The starting design is an antibody Fv set against a lipocalin-like domain-containing protein from Hymenobacteraceae.

Starting design: VH: EVKLLESGGGLVQPGGSLKLSCAASGFIFSIHYMNWVRQAPGKGLEWIGEILPDDWTINYTPSLKDKFIISRDNAKNTLYLQMIKVRSEDTALYYCVREGRGPQPGLSWGQGTLVTVSA VL: QAVVTQESALTTSPGETVTLTCRSSTGAVTTSNYVNWVQEKPDHLFTGLIGGTSNRAPGVPARFSGSLIGDKAALTITGAQTEDEAIYFCALWYGKYAVFGGGTKLTVL

Target: MKNLSLLCLFAVALMAAKCGSGPNFPKEVYGKTWLYSYEEDSADVRTYRPNTFDFPASRGRTGFMIKEDGTFINYAIAPTDGLEEQPGKWTAQSKNVITVELEGAPGKLHTIEVLSGTPTVLKIKRKSSEDQ

Structure prediction before any mutation:
Amino acid sequence: MKNLSLLCLFAVALMAAKCGSGPNFPKEVYGKTWLYSYEEDSADVRTYRPNTFDFPASRGRTGFMIKEDGTFINYAIAPTDGLEEQPGKWTAQSKNVITVELEGAPGKLHTIEVLSGTPTVLKIKRKSSEDQ
Amino acid sequence: EVKLLESGGGLVQPGGSLKLSCAASGFIFSIHYMNWVRQAPGKGLEWIGEILPDDWTINYTPSLKDKFIISRDNAKNTLYLQMIKVRSEDTALYYCVREGRGPQPGLSWGQGTLVTVSA
Amino acid sequence: QAVVTQESALTTSPGETVTLTCRSSTGAVTTSNYVNWVQEKPDHLFTGLIGGTSNRAPGVPARFSGSLIGDKAALTITGAQTEDEAIYFCALWYGKYAVFGGGTKLTVL
């Protein structure tokens, strides 16, 4: 707590305005392709696994990547039955919540609350713009 | 036993709006891709769109985007179709359809709800 | 947008084997199209028969089978019965969207 706040201010001046006000996600959350493992859901908690996970067979799976630089990539089913990247941005709403807006759907906001993240599993809650 | 029960159909004037509901039971709703399909009088089947288990990924027939809003409430086991600025060509039976998965393949159909657009 | 084409009508007799086909305007039909077959009976009673190209839905009689034959999807009824008189639709997925064929009216005399 001592000089961490001051050191954080110096770092933020060079990088981004996320120090002290940005999300406190485990580092494992960033930079991975997380695919929806809906078979592992419980109540309103959604489970995601890395794209290397041995998923049960199904039609293509949706997912996302959260990058530290504020980039968000949504993964949708492509016309060729692969994954299609849909770029967007995220902004911090609180220590564990981000707001997401995709370039292809301006004005349609989603929130993602990260409950936990490990190298192999990500658990979240989220709301669509229709809930707001 | 899979059950899909559509409701909310009826008579609506051109330019009006209408929201259809589909109550689902007998299966785990939250893990299934859900669809709306319609059949106009004397016509074949027209796929309207689907909504994925993530409840924010919605895909529409390209010519029908902007006419419909599909949503779902996984806690209530309910699928919705919001119809926007309806026209006479939107007169049809509207079906709630569950997309099958490995152990339960094939499409599961409701009995449909009739929407009549009358000037 | 893709067009899915089916025979408009076919006639068969009880005990005969009949094959209905489903063609895509975009090219050969594959397992990536997740072919479904649907039966329509009066009045607007829809029953899913086949999903994922060849997988029979629960409760569907074994005489119904789905396959890929050449560039087309096929629904084969082995030993057709009078109650099989119906309209049969195929549906093909193209990644983000699906297209139904125009339907085949099967008459069983």

All structures and outcomes here are computed predictions, not laboratory measurements. Binder residues are marked HC (heavy chain) or LC (light chain), unmarked residues are the target's, and numbering is sequential along each chain.

The binder surrounds target Arg59: HC Glu50 and HC Glu99 form salt bridges with it, while HC Tyr33, LC Tyr34 and LC Trp93 lie against it. CDR-H2 reaches Tyr36, Arg46, Thr62, His110 and Arg126, and HC Ile31 and HC Arg101 meet Tyr38.

Q: With glycine in place of HC Ser30 and serine in place of HC Ile31, is the variant predicted to bind more strongly or more weakly than the start?

A: Much more strongly, and it becomes the best design so far. In CDR-H1, HC Ser30 has no lasting contact, whereas the glycine backbone hydrogen-bonds to Arg46. HC residue 31 moves from Tyr38 to Tyr36. HC Asp54 gains a hydrogen bond to Asn74, though HC Asp55 loses its salt bridge to Arg46. Smaller side chains may let the loop settle closer, but neither replacement can be credited alone.

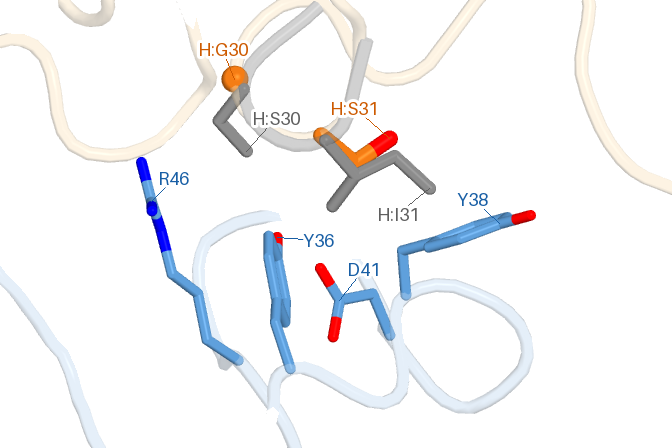
Glycine in place of HC Ser30 and serine in place of HC Ile31, old side chains gray and new orange, with target Tyr36, Tyr38 and Arg46 in blue. Only one of the repeated predictions is pictured each time, with dashes for its possible hydrogen bonds; some don't hold up in repeat predictions, and the text doesn't count them.

Q: In what direction, if any, would arginine in place of HC Ser31 move predicted binding?

A: Sharply downward, so the serine stays. Serine rests against Tyr36, but the arginine variant cannot be placed reliably on the target. Crowding is plausible, though there are no contacts to confirm it.

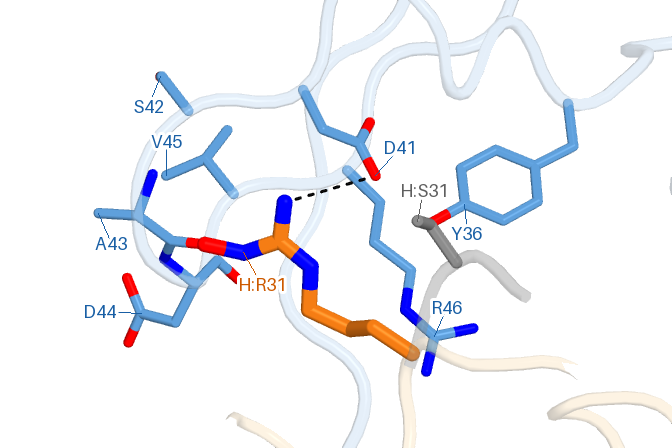
Arginine in place of HC Ser31, with target Tyr36, Asp41 and Arg46.

Q: Are tyrosine in place of HC Ile28 and isoleucine in place of LC Gly95 together expected to enhance or reduce affinity?

A: They are expected to reduce it greatly, and are dropped. HC residue 28, in CDR-H1, trades Asp41 for Ala43. In CDR-L3, the isoleucine keeps glycine's backbone hydrogen bond to Arg59 and adds contact with Pro79 and Asp81. However, HC Tyr33 and HC Leu52 leave Ile77, and HC Asp54 loses Asn74, suggesting that added bulk disturbs the heavy chain's fit.

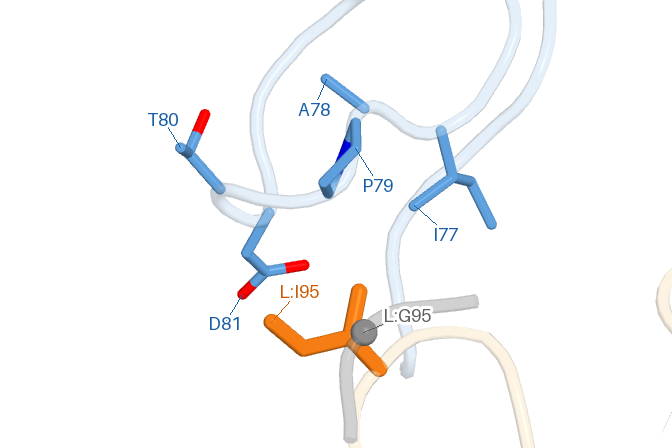
Isoleucine in place of LC Gly95, with target Ile77, Pro79 and Asp81.

Q: Is it true that valine in place of HC Ile28 and arginine in place of LC Gly95 would leave modelled binding unaffected?

A: No, modelled binding drops, and neither is kept. The valine gives up Asp41 and only grazes Ala43. The arginine touches Pro79 but loses the backbone bond to Arg59, although LC Tyr34 gains a bond to that residue's backbone. Glycine may suit this loop because it takes so little room.

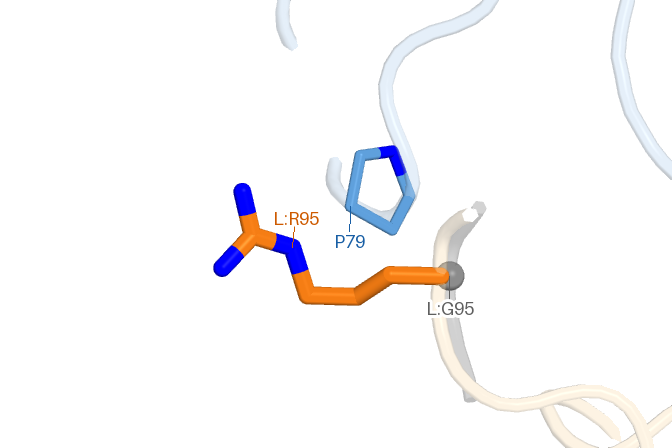
Arginine in place of LC Gly95, with target Pro79.

Q: What do threonine in place of HC Ile28 and phenylalanine in place of HC Trp56 do to the computed interaction?

A: They loosen it greatly, and both are set aside. The threonine loses Asp41 and finds no stable partner. In CDR-H2, the tryptophan spans Phe72, Asn74, Val100, Leu102, Lys108 and His110. Phenylalanine keeps Asn74 and His110 and meets Arg126, but its smaller ring misses the hydrophobic residues, which probably contributes to the loss.

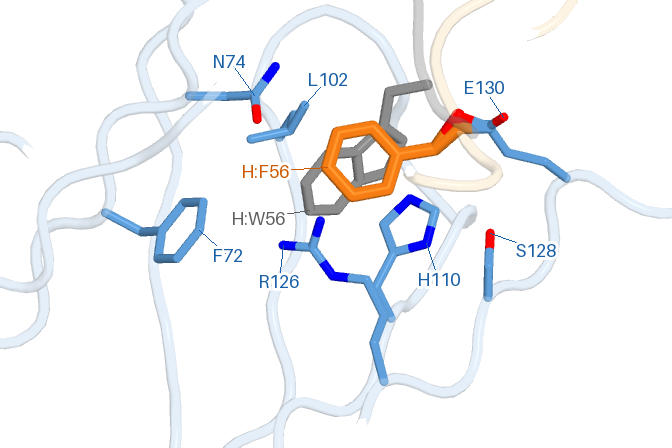
Phenylalanine in place of HC Trp56, with target Phe72, Asn74, Leu102, His110 and Arg126.

Q: Do methionine in place of HC Gly30 and isoleucine in place of LC Trp93 give a stronger or weaker predicted binder than the best design so far?

A: Neither; predicted binding is about equal, and the pair is not adopted. Where glycine bonds to Arg46 through its backbone, methionine lies along Asp41, Asp44, Val45 and Arg46. In CDR-L3, isoleucine touches Arg59 as tryptophan does. HC Asp55 regains its salt bridge to Arg46 while HC Asp54 loses Asn74, so gains and losses may cancel.

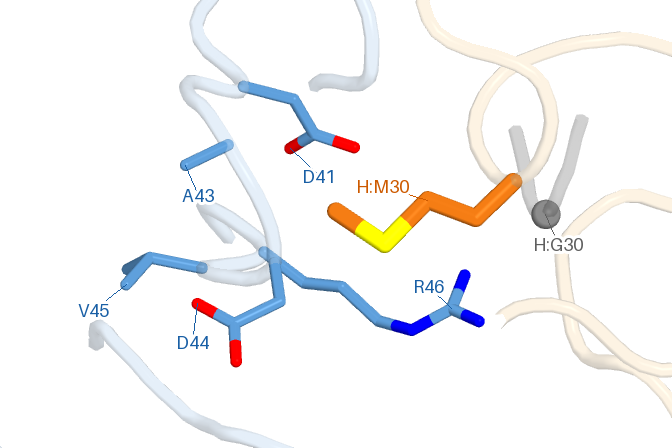
Methionine in place of HC Gly30, with target Asp41, Asp44, Val45 and Arg46.

Q: Which way, if at all, would arginine in place of HC Ser31 and histidine in place of HC Arg101 move predicted binding?

A: Far downward, so neither carries forward. The serine contacts Tyr36, and HC Arg101, in CDR-H3, both touches and hydrogen-bonds to Tyr38. The variant has no trustworthy bound arrangement, so its contacts cannot explain the result.

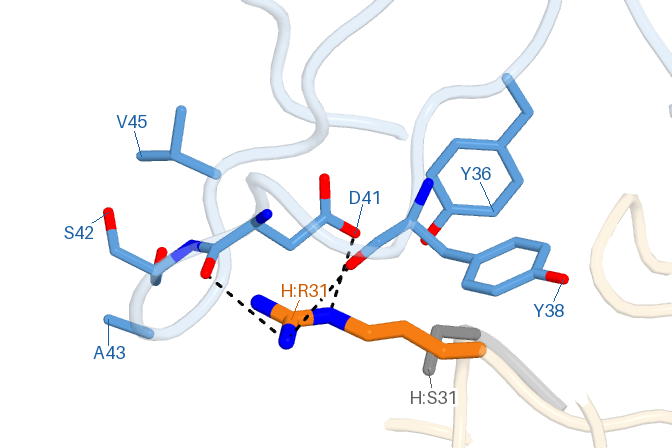
Arginine in place of HC Ser31, with target Tyr36, Tyr38 and Asp41.

Q: Is arginine in place of HC Ile28, with lysine in place of HC Ser31, expected to be affinity-enhancing or affinity-reducing?

A: Expected to be strongly reducing, and the pair is discarded. The existing residues meet Asp41 and Tyr36 respectively, while the variant's position is uncertain. Positive charges might seem attractive near Asp41, but these long side chains may not fit.

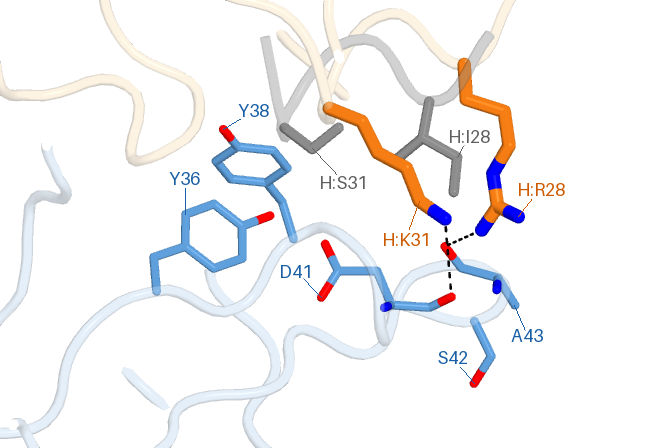
Arginine in place of HC Ile28 and lysine in place of HC Ser31, with target Tyr36, Tyr38 and Asp41.

Q: Would tyrosine in place of both HC Gly30 and HC Asp54 leave predicted binding unaffected?

A: No, it is predicted to fall steeply, and both existing residues stay. The glycine bonds to Arg46, and the CDR-H2 aspartate touches Thr62 and bonds to Asn74. No dependable placement emerges with the tyrosines, so crowding by the rings is only a guess.

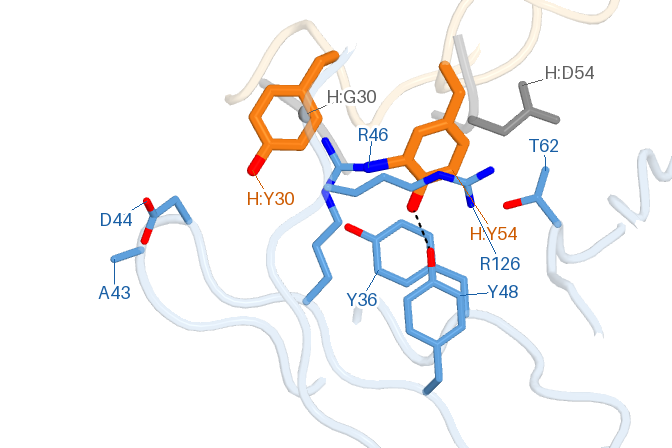
Tyrosine in place of HC Gly30 and HC Asp54, with target Tyr36, Arg46, Thr62 and Arg126.

Q: What do tyrosine in place of HC His32 and phenylalanine in place of HC Tyr33 do to the modelled interaction?

A: They tighten it, and this becomes the best design so far. In CDR-H1, HC residue 32 has no persistent target contact before or after. Phenylalanine stays against Arg59 and Ile77 but, lacking the hydroxyl, loses the hydrogen bond to the Gly60 backbone. The contacts do not explain the gain.

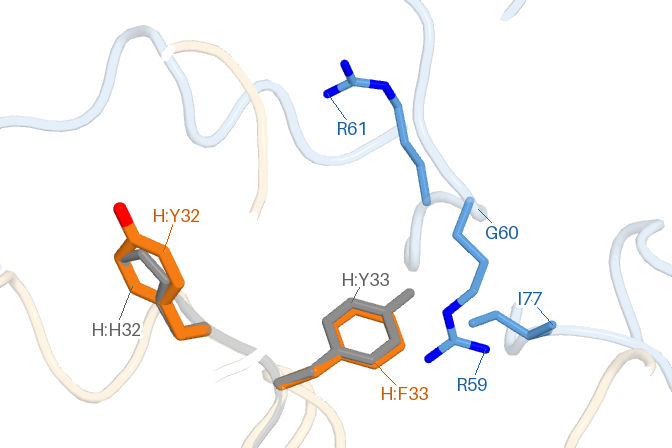
Tyrosine in place of HC His32 and phenylalanine in place of HC Tyr33, with target Arg59, Gly60 and Ile77.

Q: Which better describes the variant with aspartate in place of HC Pro53: a stronger predicted binder or a weaker one?

A: A stronger predicted binder, and the replacement is kept. This CDR-H2 aspartate preserves proline's contact with Tyr36 and backbone bond to Arg46, and also touches and hydrogen-bonds to Thr62. HC Phe33 and HC Asp54 now meet Thr62 too, and HC Asp55 gains a salt bridge to Lys108. The benefit probably comes partly from a carboxylate that can accept a hydrogen bond, as proline's ring cannot.

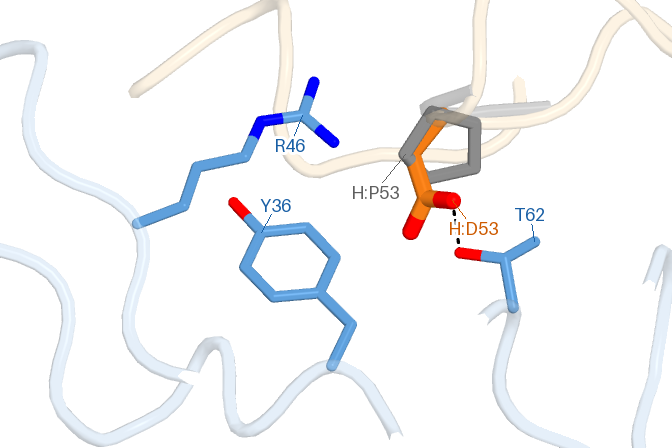
Aspartate in place of HC Pro53, with target Tyr36, Arg46 and Thr62.

Q: In what direction, if any, would tyrosine in place of HC Trp56 and leucine in place of LC Trp93 move computed binding?

A: Downward, so both tryptophans remain. The tyrosine reaches Ala105 and hydrogen-bonds to His110, but loses Phe72, Asn74, Val100 and the bond to the Lys108 backbone. The leucine still touches Arg59, though LC Gly95 loses its bond there. A single ring again seems to cover the hydrophobic patch less well, but the leucine may share the cost.

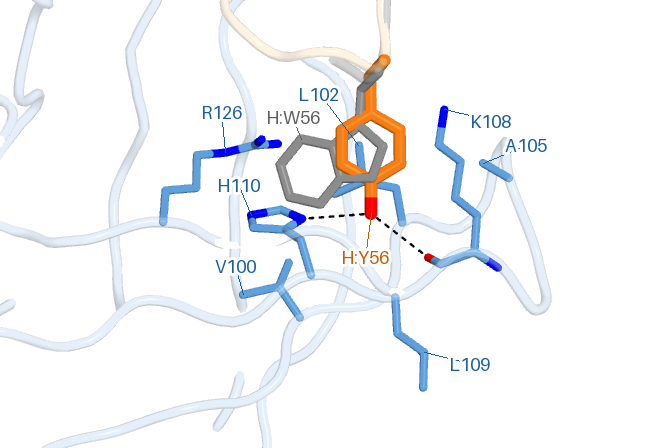
Tyrosine in place of HC Trp56, with target Val100, Leu102, Ala105, Lys108 and His110.

Q: Are arginines in place of HC Ser31 and LC Tyr34 expected to enhance or reduce affinity?

A: They are expected to reduce it, and are not retained. HC residue 31 exchanges its Tyr36 contact for a salt bridge to Asp41, so arginine can be accommodated in this setting. In CDR-L1, the tyrosine touches Ser58 and Arg59 and bonds to the Ser58 backbone. Its replacement loses Ser58 and puts positive charge beside Arg59, where repulsion is likely.

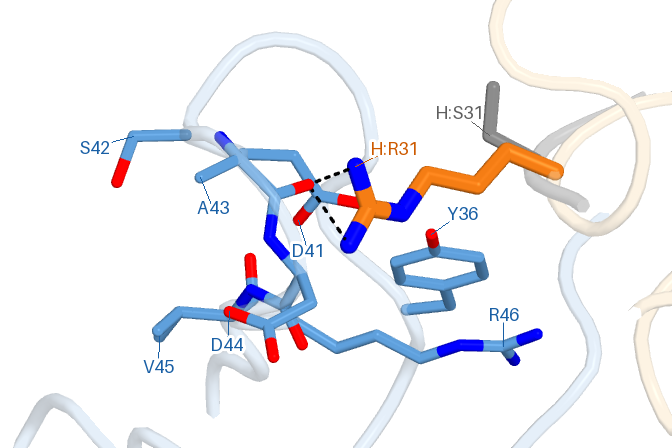
Arginine in place of HC Ser31, with target Tyr36, Asp41 and Asp44.

Q: Is it true that histidine in place of HC Trp56 and valine in place of HC Arg101 would leave predicted binding unaffected?

A: No, predicted binding drops greatly, and neither is kept. Of tryptophan's partners, histidine retains only Leu102, and HC Asp55 loses its hold on Lys108. Valine touches Tyr38 as arginine does. The smaller ring is therefore the likelier cause, though it is not tested alone.

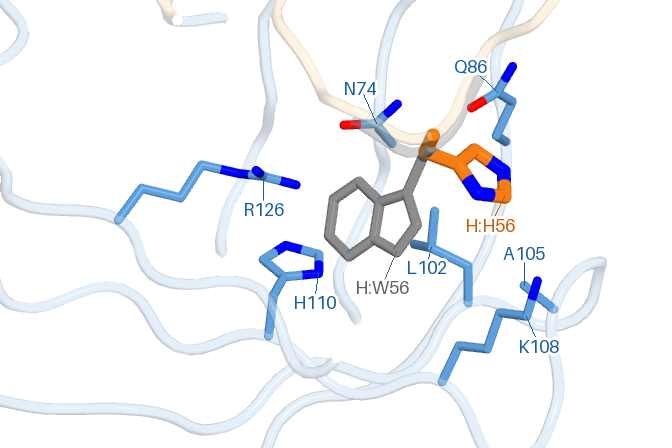
Histidine in place of HC Trp56, with target Asn74, Leu102, Lys108 and His110.

The best design overall carries HC Gly30, HC Ser31, HC Tyr32, HC Phe33 and HC Asp53, with the light chain unchanged. It is predicted to bind far more strongly than the start, and its interface is modelled with confidence, although framework HC Asp73 sits near the like-charged Asp131.

Final design: VH: EVKLLESGGGLVQPGGSLKLSCAASGFIFGSYFMNWVRQAPGKGLEWIGEILDDDWTINYTPSLKDKFIISRDNAKNTLYLQMIKVRSEDTALYYCVREGRGPQPGLSWGQGTLVTVSA VL: QAVVTQESALTTSPGETVTLTCRSSTGAVTTSNYVNWVQEKPDHLFTGLIGGTSNRAPGVPARFSGSLIGDKAALTITGAQTEDEAIYFCALWYGKYAVFGGGTKLTVL

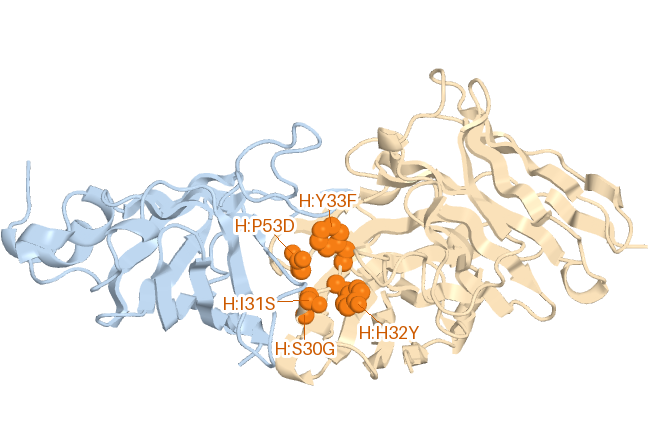
The whole final complex, target pale blue and binder pale orange, with side chains that differ from the start as orange spheres.

Against this target, the predictions favor tryptophan at HC 56, covering the patch around Phe72, Val100, Leu102 and His110. They favor a run of aspartates at HC 53 to 55, bonding to Thr62, Asn74 and Lys108. Around Arg59, the preferred design keeps acidic HC Glu50 and HC Glu99, aromatic LC Tyr34 and LC Trp93, and the backbone of LC Gly95. In CDR-H1, the small HC Gly30 and HC Ser31 are favored as a pair, as are the aromatic HC Tyr32 and HC Phe33, while methionine at HC 30 with isoleucine at LC 93 is tolerated.

The predictions disfavor long basic residues at HC 31, smaller rings at HC 56, bulk at LC 95, tyrosines at HC 30 and HC 54 together, and positive charge beside Arg59. Of these, only arginine at HC 31 is tested alone, so the other cautions rest on paired replacements.